Biochemist: A protein surface that mixes charged, polar and aromatic groups poses a chemical problem: a binder must cover the greasy parts while replacing the hydrogen bonds that the polar parts make with water. Here that surface belongs to a bacterial MPN domain-containing protein, and the binder is a nanobody.

The target sequence is: MQTLFNQITEVKLSYIPAKPDTKNRPTMTSSRQSFETLFNFWDMSQIAYRESFKVMLLNRANRVIGIMNVSEGGQAGTVADPKMILQSALLSHAASIILCHNHPSGNTRPSEADIKLTKKIKEGAGFLDINLLDHIILTPEGNYFSFADDGMI

The starting nanobody is: AVQLQASGGGFVQPGGSLRLSCAASGFDIEFYLMGWFRQAPGKEREFVSAIQNGGGYIYYADSVKGRFTISRDNSKNTVYLQMNSLRAEDTATYYCARMAFGLGEKRFSTSNVEVWGQGTQVTVSS

Co-folded model of the target and the binder:
């Protein structure tokens, strides 16, 4: 029995922010502002070529903690792993998240896959007390769709 | 308060080099389009270079392409402009800027600047 206790891995959790919260970070107060902030993080050489999926991580004051790349896919779609998205929120100590991906075609309309993924992530985040605030679809031309604005969240 | 402090200007001979720095306070540069503009005596303030955080997209005015290099250090909250092969026509007051969202050519116009830094003088003379 003593040998079994010596073989048990101890797991510790800690959060050490790379930048203290003494620097002013942007506060997200609208879908337009979220879109503009996320668009500045998009690779303009790829935005019309392939889909990419990002998550914006927010604290309780709706200030941006960070923006993480989740996946990069083909021209017809991108697989975004809900586990990776929720891990990023937990590890960054985020209170809320905003999802974002681009449609290279310029079509802002969400696909059925986009809708199903958004629902799945909202449910998973809810179990962890993390708010899914929006899902932004953006285009190379600077147009966007907001799930929150359209009542789909 | 949001402030941009440009430094590193000076007198240099043609063909020489200078490195400008822009230290930002009151906001994190990693979330914004940051740029450099310049104003020569008797001329309008003109775009020089900008750097976008996403994907490392970098923009240069045609007059400085191949000679100037913009960069950033997010940990120091600072933007840099390395100016090589300097010419007399590069003589100007250089301003760093935090730029608003914009598309196309208007993205780099002076009307799209949210915050101007204090200028730093660059003089290129033999």
């Amino acid at each position: 029995m003593q040998t079994l206790f010596n073989q048990i891995t101890e797991v510790k959790l800690s959060y050490i922010p790379a930048k203290p919260d003494t620097k002013n970070r942007p506060t997200m107060t609208s879908s337009r502002q979220s879109f503009e902030t996320l668009f500045n993080f998009w690779d303009m050489s790829q935005i019309a070529y392939r889909e990419s999926f990002k998550v914006m991580l927010l604290n309780r004051a709706n200030r941006v903690i960070g923006i993480m790349n989740v996946s990069e896919g083909g021209q017809a779609g991108t697989v975004a792993d809900p586990k990776m998205i929720l891990q990023s929120a937990l590890l960054s100590h985020a209170a809320s998240i905003i999802l974002c991906h681009n449609h290279p075609s310029g079509n802002t309309r969400p696909s059925e896959a986009d809708i199903k993924l958004t629902k799945k992530i909202k449910e998973g985040a809810g179990f962890l007390d993390i708010n899914l605030l929006d899902h932004i679809i953006l285009t190379p031309e600077g147009n966007y769709f907001s799930f929150a604005d359209d009542g789909m969240i | 308060a949001v402030q941009l402090q440009a430094s590193g200007g000076g007198f240099v001979q043609p063909g020489g080099s200078l490195r400008l720095s822009c230290a930002a306070s009151g906001f994190d540069i990693e979330f914004y389009l940051m740029g450099w503009f310049r104003q020569a005596p008797g001329k309008e303030r003109e775009f020089v270079s900008a750097i976008q955080n996403g994907g490392g997209y970098i923009y240069y005015a045609d007059s400085v392409k191949g000679r100037f290099t913009i960069s950033r250090d997010n940990s120091k909250n600072t933007v840099y402009l390395q100016m090589n092969s300097l010419r007399a026509e590069d003589t100007a007051t250089y301003y760093c800027a935090r730029m608003a969202f914009g598309l196309g050519e208007k993205r780099f116009s002076t009307s799209n600047v949210e915050v101007w830094g204090q200028g730093t003088q660059v003089t290129v003379s033999s």

Structural biologist: All the structures and binding outcomes here are predicted, not measured. Numbering runs sequentially along each chain, without an antibody scheme. Each trial is compared with the best design so far, the reference.

Biochemist: Is G54S, in the nanobody's CDR2 loop, a neutral change for binding?

Structural biologist: No, it's predicted to be detrimental. Serine adds a hydroxyl and restricts the backbone, but neither the start nor the variant is placed reliably on the target, so contacts can't explain the result.

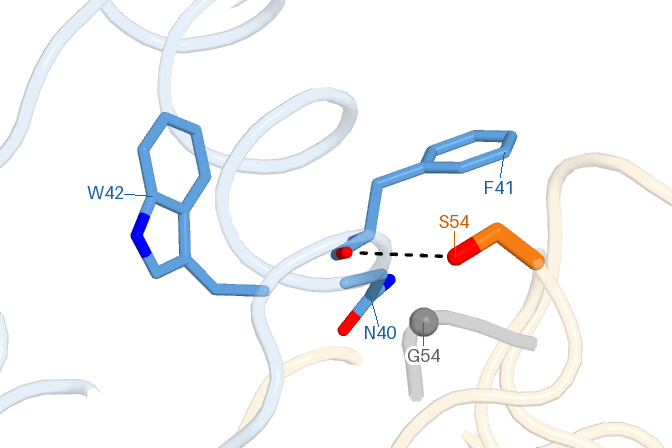
G54S near target N40, F41 and W42, with the old side chain gray, the new one orange and target residues blue. In every panel, a dashed line is a polar contact in that particular model; only those that persist from model to model count as bonds in the text.

Biochemist: Is F31A, in CDR1, an upgrade over the reference?

Structural biologist: No, it's a predicted downgrade. An aromatic ring shrinks to a methyl group, perhaps removing useful nonpolar surface, though neither design has a dependable pose.

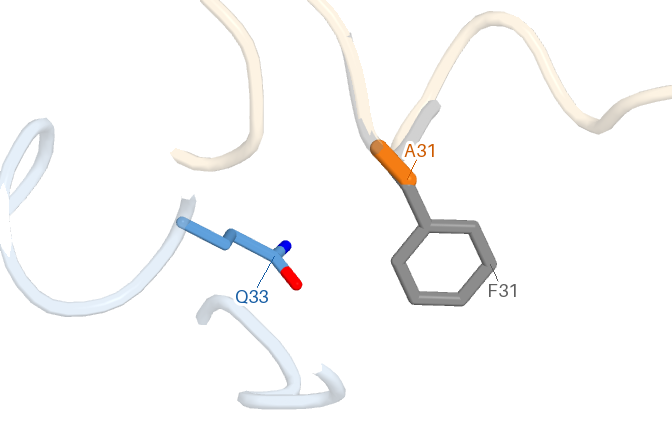
F31A near target Q33, with the old binder laid onto the new pose.

Biochemist: Does E30S+Q52I, spanning CDR1 and CDR2, lose or gain affinity?

Structural biologist: It loses predicted affinity. One mutation removes a negative charge, and the other exchanges an amide for a hydrocarbon. The docking remains uncertain, and I can't separate their effects.

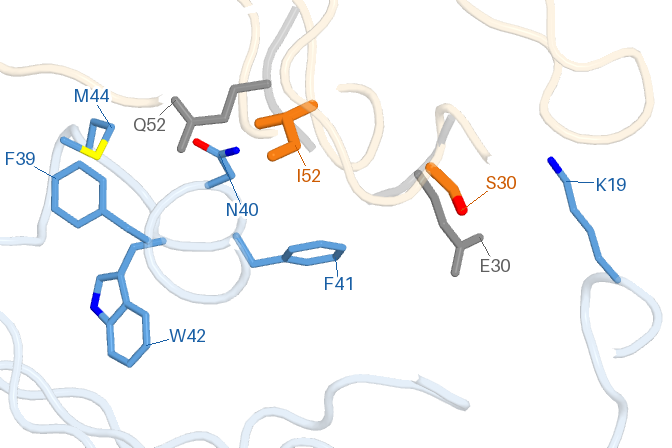
E30S+Q52I with target K19, F39, N40, F41, W42 and M44.

Biochemist: In what direction, if any, would L33K+Q52K move binding?

Structural biologist: Downward, in the prediction. CDR1 and CDR2 each acquire a long, positively charged side chain. That could be costly to bury, but there is no trustworthy pose to show it.

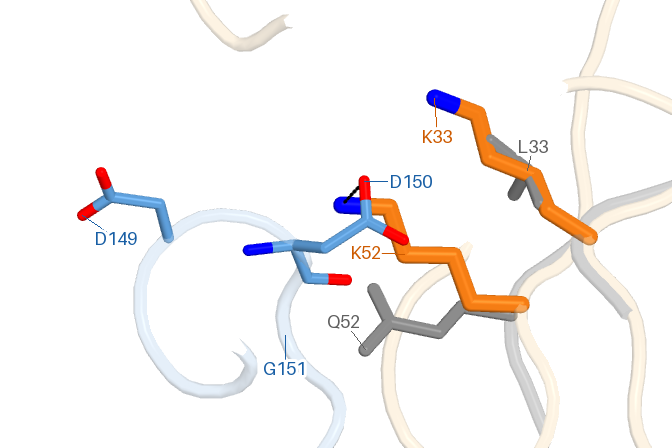
L33K+Q52K near target D149, D150 and G151, with the old binder laid onto the new pose.

Biochemist: Where does L33A stand relative to the reference?

Structural biologist: Behind it in predicted binding. Trimming this CDR1 leucine might loosen the nanobody's own packing, but the interface is again unresolved. The start remains the reference.

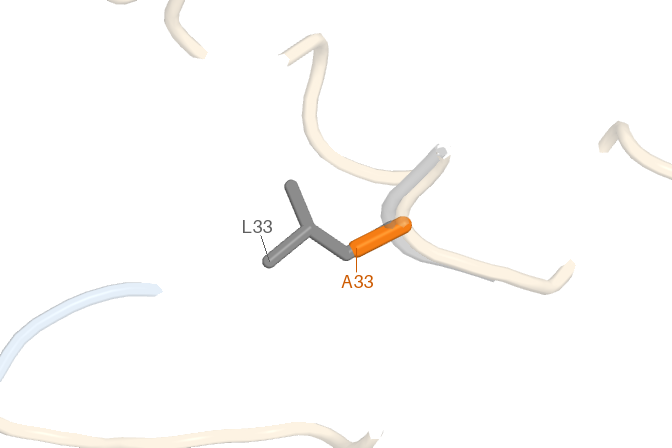
L33A, with the old binder laid onto the new pose and no target residue close enough to draw.

Biochemist: Tell me whether G102P, in CDR3, gains or loses affinity.

Structural biologist: It gains predicted affinity and becomes the reference. The nanobody now adopts a credible pose, although P102 itself makes no consistent target contact. Glycine allows many backbone shapes and proline few, so I infer that proline holds CDR3 in a shape suited to binding.

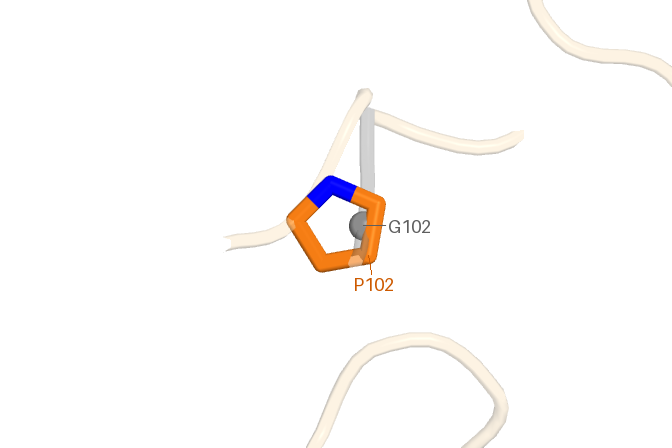
G102P, with no target residue close enough to draw.

Biochemist: On that background, is F31I neutral?

Structural biologist: No, it's predicted to be strongly detrimental. In the reference, binder F31 nestles against target R25, P26, F41 and V64, whereas the variant has no reliable placement. Isoleucine is also hydrophobic, which suggests that this patch needs the reach and flat face of the ring.

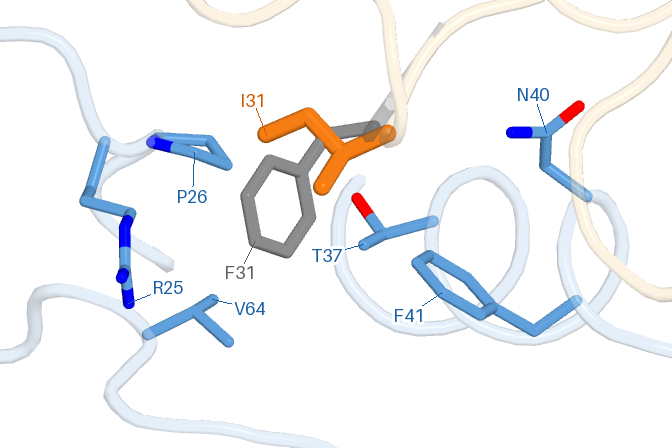
F31I laid onto the earlier design's pose, with target R25, P26, T37, N40, F41 and V64.

Biochemist: Is Q52V an upgrade?

Structural biologist: No, it's a computed downgrade. Binder Q52 hydrogen-bonds to the backbone of target F39, N40 and W42 and rests against N40. Valine is shorter and its side chain can't form those bonds, which may be why the pose becomes uncertain.

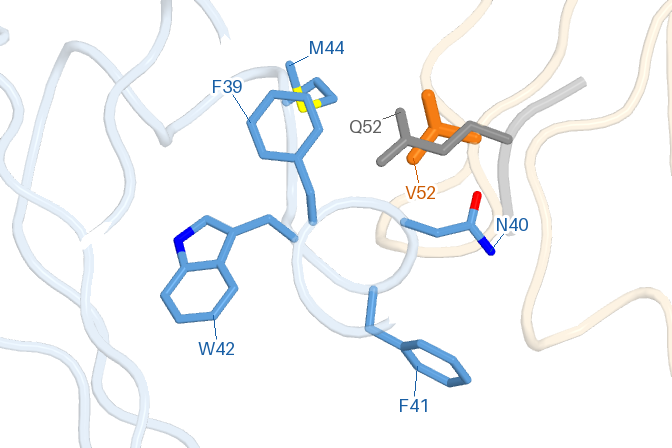
Q52V with target F39, N40, F41, W42 and M44.

Biochemist: Does the CDR1 pair F27S+F31G lose or gain affinity?

Structural biologist: It's predicted to lose a great deal. Binder F27 only grazes target N24, while F31 covers the patch around target P26 and F41. Without both rings, no clear pose emerges. I suspect F31G matters more, but this trial doesn't isolate it.

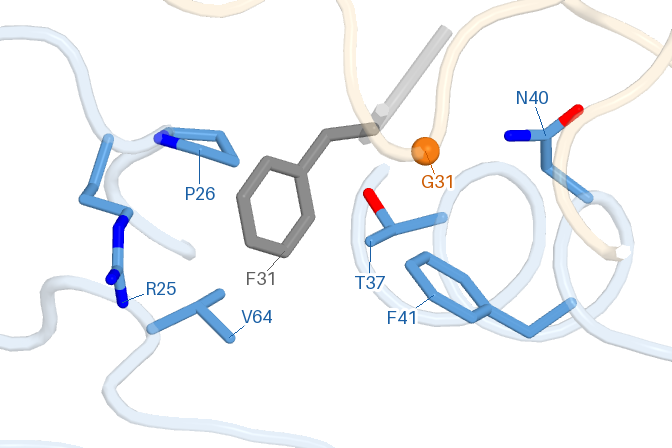
F31G, with the variant laid onto the earlier design's pose beside target R25, P26, T37, N40, F41 and V64.

Biochemist: Which way, if any, would E105G in CDR3 move binding?

Structural biologist: Upward, by prediction, so it joins G102P in the reference. Binder E105 has no lasting target contact, whereas G105 forms a backbone-to-backbone hydrogen bond with target E141. Glycine may let the loop approach more closely while removing repulsion between the glutamates.

Elsewhere, binder N53 gains a backbone-to-backbone bond with target N40. Binder D28 loses its salt bridges to target K19 and R25, and binder L103 loses its packing against target G142. Those salt bridges appear to be expendable here.

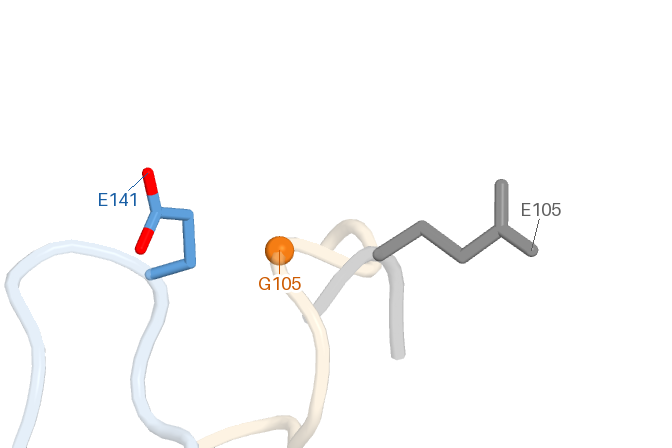
E105G near target E141, with the old binder laid onto the new pose.

Biochemist: Is Y32W, in CDR1, a neutral change?

Structural biologist: No, it's highly detrimental in the prediction. Binder Y32 just brushes target P26 and N40, yet with tryptophan the docking becomes unreliable. The larger ring may not fit, or the hydroxyl may support the loop; such light contacts don't settle it.

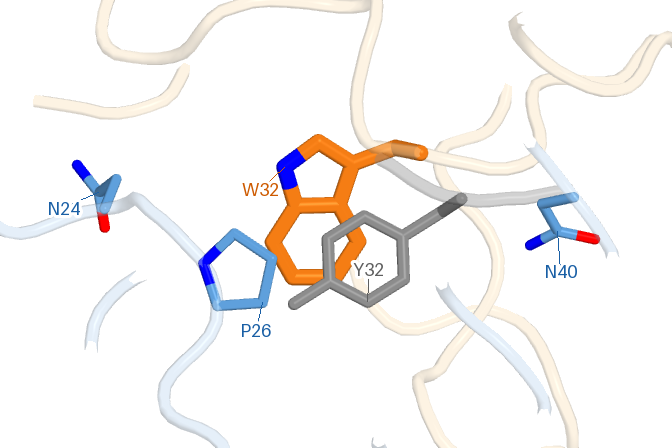
Y32W with target N24, P26 and N40.

Biochemist: Is F31S an upgrade over the reference?

Structural biologist: No, it's a large predicted downgrade. The ring's packing against target R25, P26, F41 and V64 gives way to an uncertain pose. A small polar side chain presumably can't cover that largely nonpolar surface.

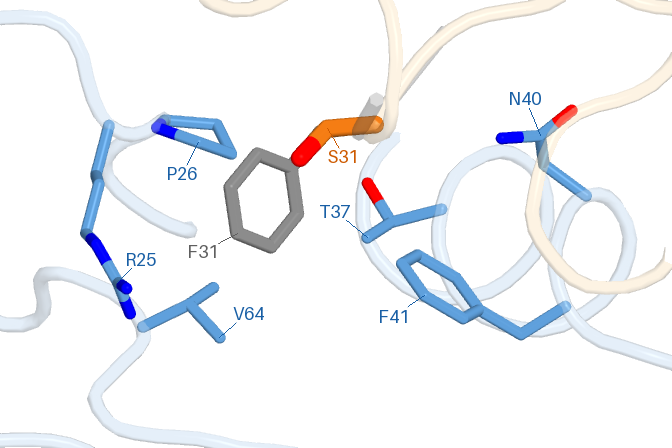
F31S laid onto the earlier design's pose, with target R25, P26, T37, N40, F41 and V64.

Biochemist: Does the reversion P102G lose or gain affinity?

Structural biologist: It loses heavily in predicted affinity. Binder P102 only skims target E141 and G142, but restoring glycine leaves no convincing pose. This supports the idea that proline shapes CDR3, perhaps especially now that positions 104 and 105 are both glycine.

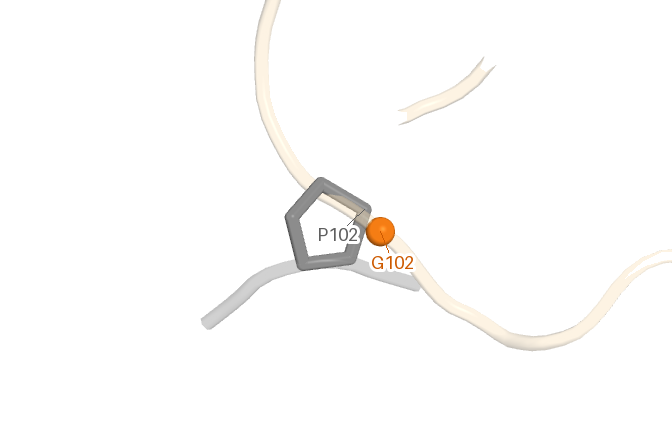
P102G, with no target residue close enough to draw.

Biochemist: In what direction, if any, would L33Q move binding?

Structural biologist: Sharply downward, as modelled. Binder L33 makes only glancing contact with target N40, and the variant can't be placed confidently. Since alanine also fares worse, I infer that a bulky nonpolar side chain here supports the binding loops.

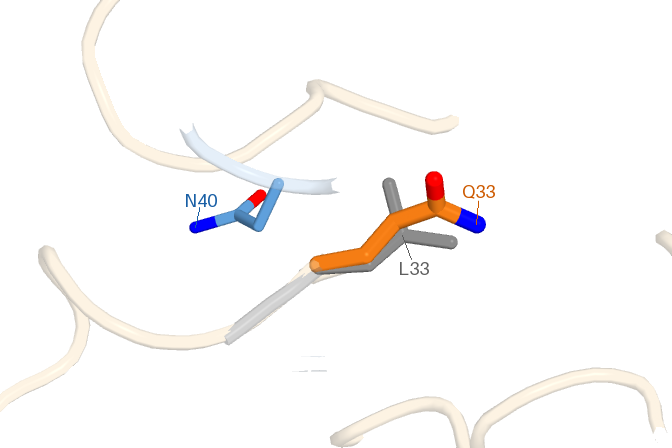
L33Q laid onto the earlier design's pose, with target N40.

Biochemist: Where does F31R stand?

Structural biologist: Far behind the reference in predicted binding. Arginine is large, but it would bring positive charge beside target R25, where phenylalanine packs, and the pose is no longer dependable. Alongside the other replacements, this suggests that neither size nor hydrophobicity alone substitutes for the ring.

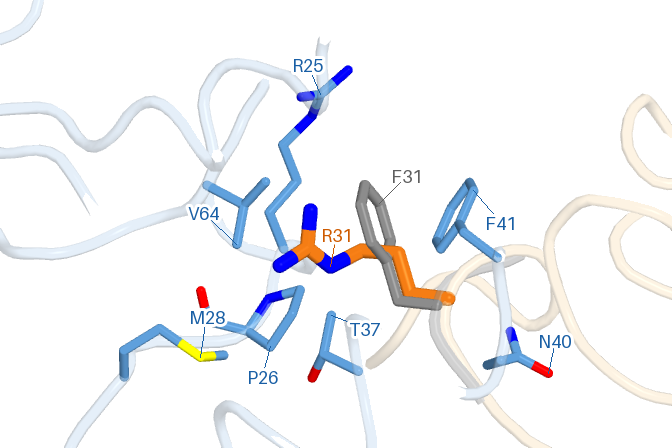
F31R laid onto the earlier design's pose, with target R25, P26, M28, T37, N40, F41 and V64.

Biochemist: Tell me whether A100T, in CDR3, gains or loses affinity.

Structural biologist: It gains computed affinity and is carried forward. Binder A100 scarcely reaches target R32 and E36, whereas T100 packs against E36 on the target helix. The slightly larger side chain probably fills spare room, outweighing the loss of binder D28's packing against target N24.

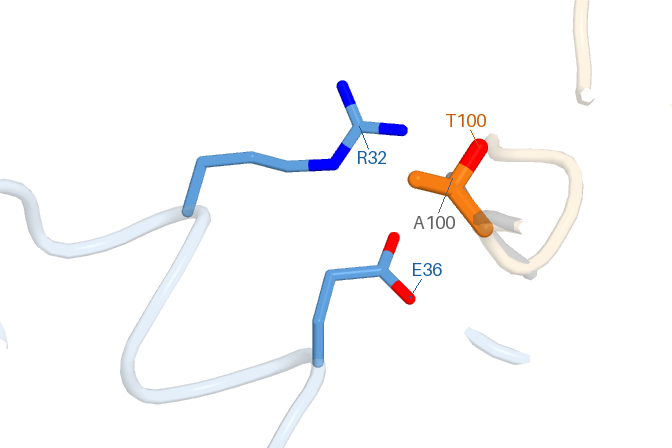
A100T with target R32 and E36.

Biochemist: Is I58A+S109T, in CDR2 and CDR3, neutral?

Structural biologist: No, it's predicted to be beneficial, and both mutations enter the reference. Neither position contacts the target consistently, before or after. Hydrogen bonds to target N40 from binder L33's backbone and Q52's side chain actually disappear. The contacts don't explain this gain, and neither mutation can take the credit alone.

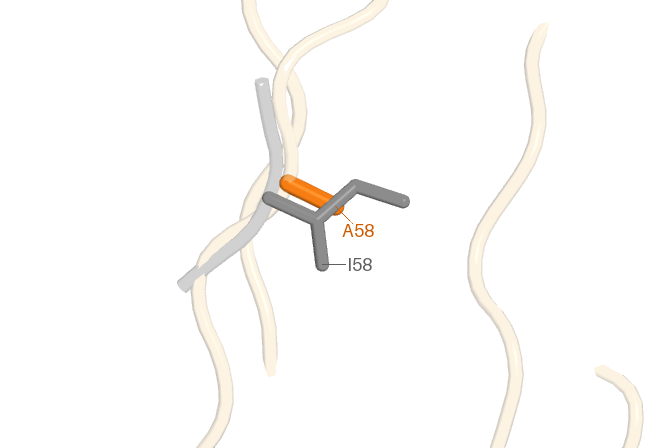
I58A, with no target residue close enough to draw.

Biochemist: Is G54S an upgrade on this background?

Structural biologist: No, it's a predicted sideways move, so glycine stays. Binder S54 keeps glycine's backbone-to-backbone bond with target N40, adds hydrogen bonds to the backbone of F41, W42 and D43, and lies against F41 and W42. Binder E30 also gains a salt bridge to target K19, and binder N53 packs against target N40.

The cost of shedding water or restricting the backbone may offset these contacts. The same mutation is unfavorable in the starting design, so its effect seems to depend on context.

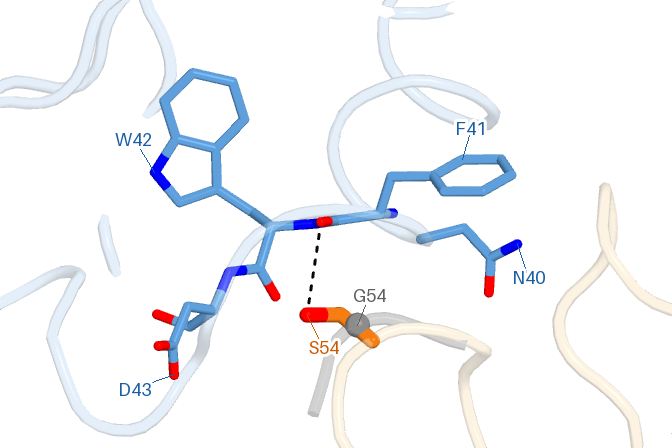
G54S with target N40, F41, W42 and D43.

Biochemist: Which design is best overall?

Structural biologist: The one carrying I58A+A100T+G102P+E105G+S109T. It ranks far above the start in predicted binding and has a confidently modelled interface.

Its sequence is: AVQLQASGGGFVQPGGSLRLSCAASGFDIEFYLMGWFRQAPGKEREFVSAIQNGGGYAYYADSVKGRFTISRDNSKNTVYLQMNSLRAEDTATYYCARMTFPLGGKRFTTSNVEVWGQGTQVTVSS

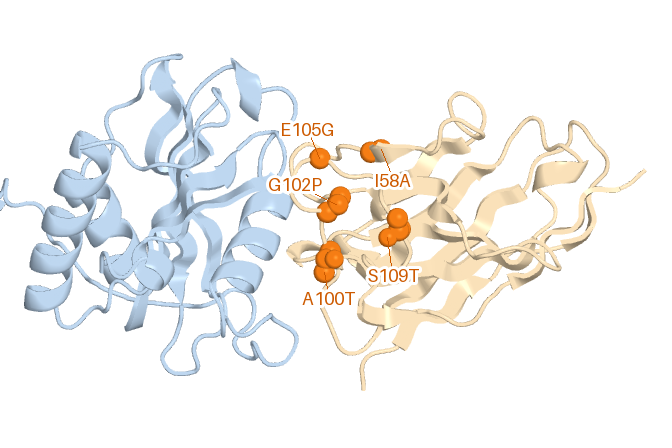
The whole final complex, with the target pale blue, the binder pale orange and side chains that differ from the start as orange spheres.

Biochemist: What does this target want from a binder?

Structural biologist: The predictions favor nonpolar packing surrounded by backbone hydrogen bonds. In CDR1, that means phenylalanine at 31 against target R25, P26, F41 and V64, with tyrosine at 32 and leucine at 33. In CDR2, it means glutamine at 52, whose amide reaches the backbone of target F39 and W42. Target N40 is a hub, bonding with the backbones of binder E30, F31, N53 and G54.

In CDR3, they favor threonine at 100 against target E36, a rigid proline at 102, and glycine at 105, which joins binder G104 in bonding to target E141's backbone. Binder F101 lies against target E36, F39 and N40, and binder L103 against target R32, F35 and Y144, although no trial varies either.

The predictions argue against replacing the ring at 31, enlarging the one at 32, putting a small or polar residue at 33, removing the amide at 52 or restoring flexibility at 102. They favor preserving the residues that appear to shape the loops, even where those make little contact with the target.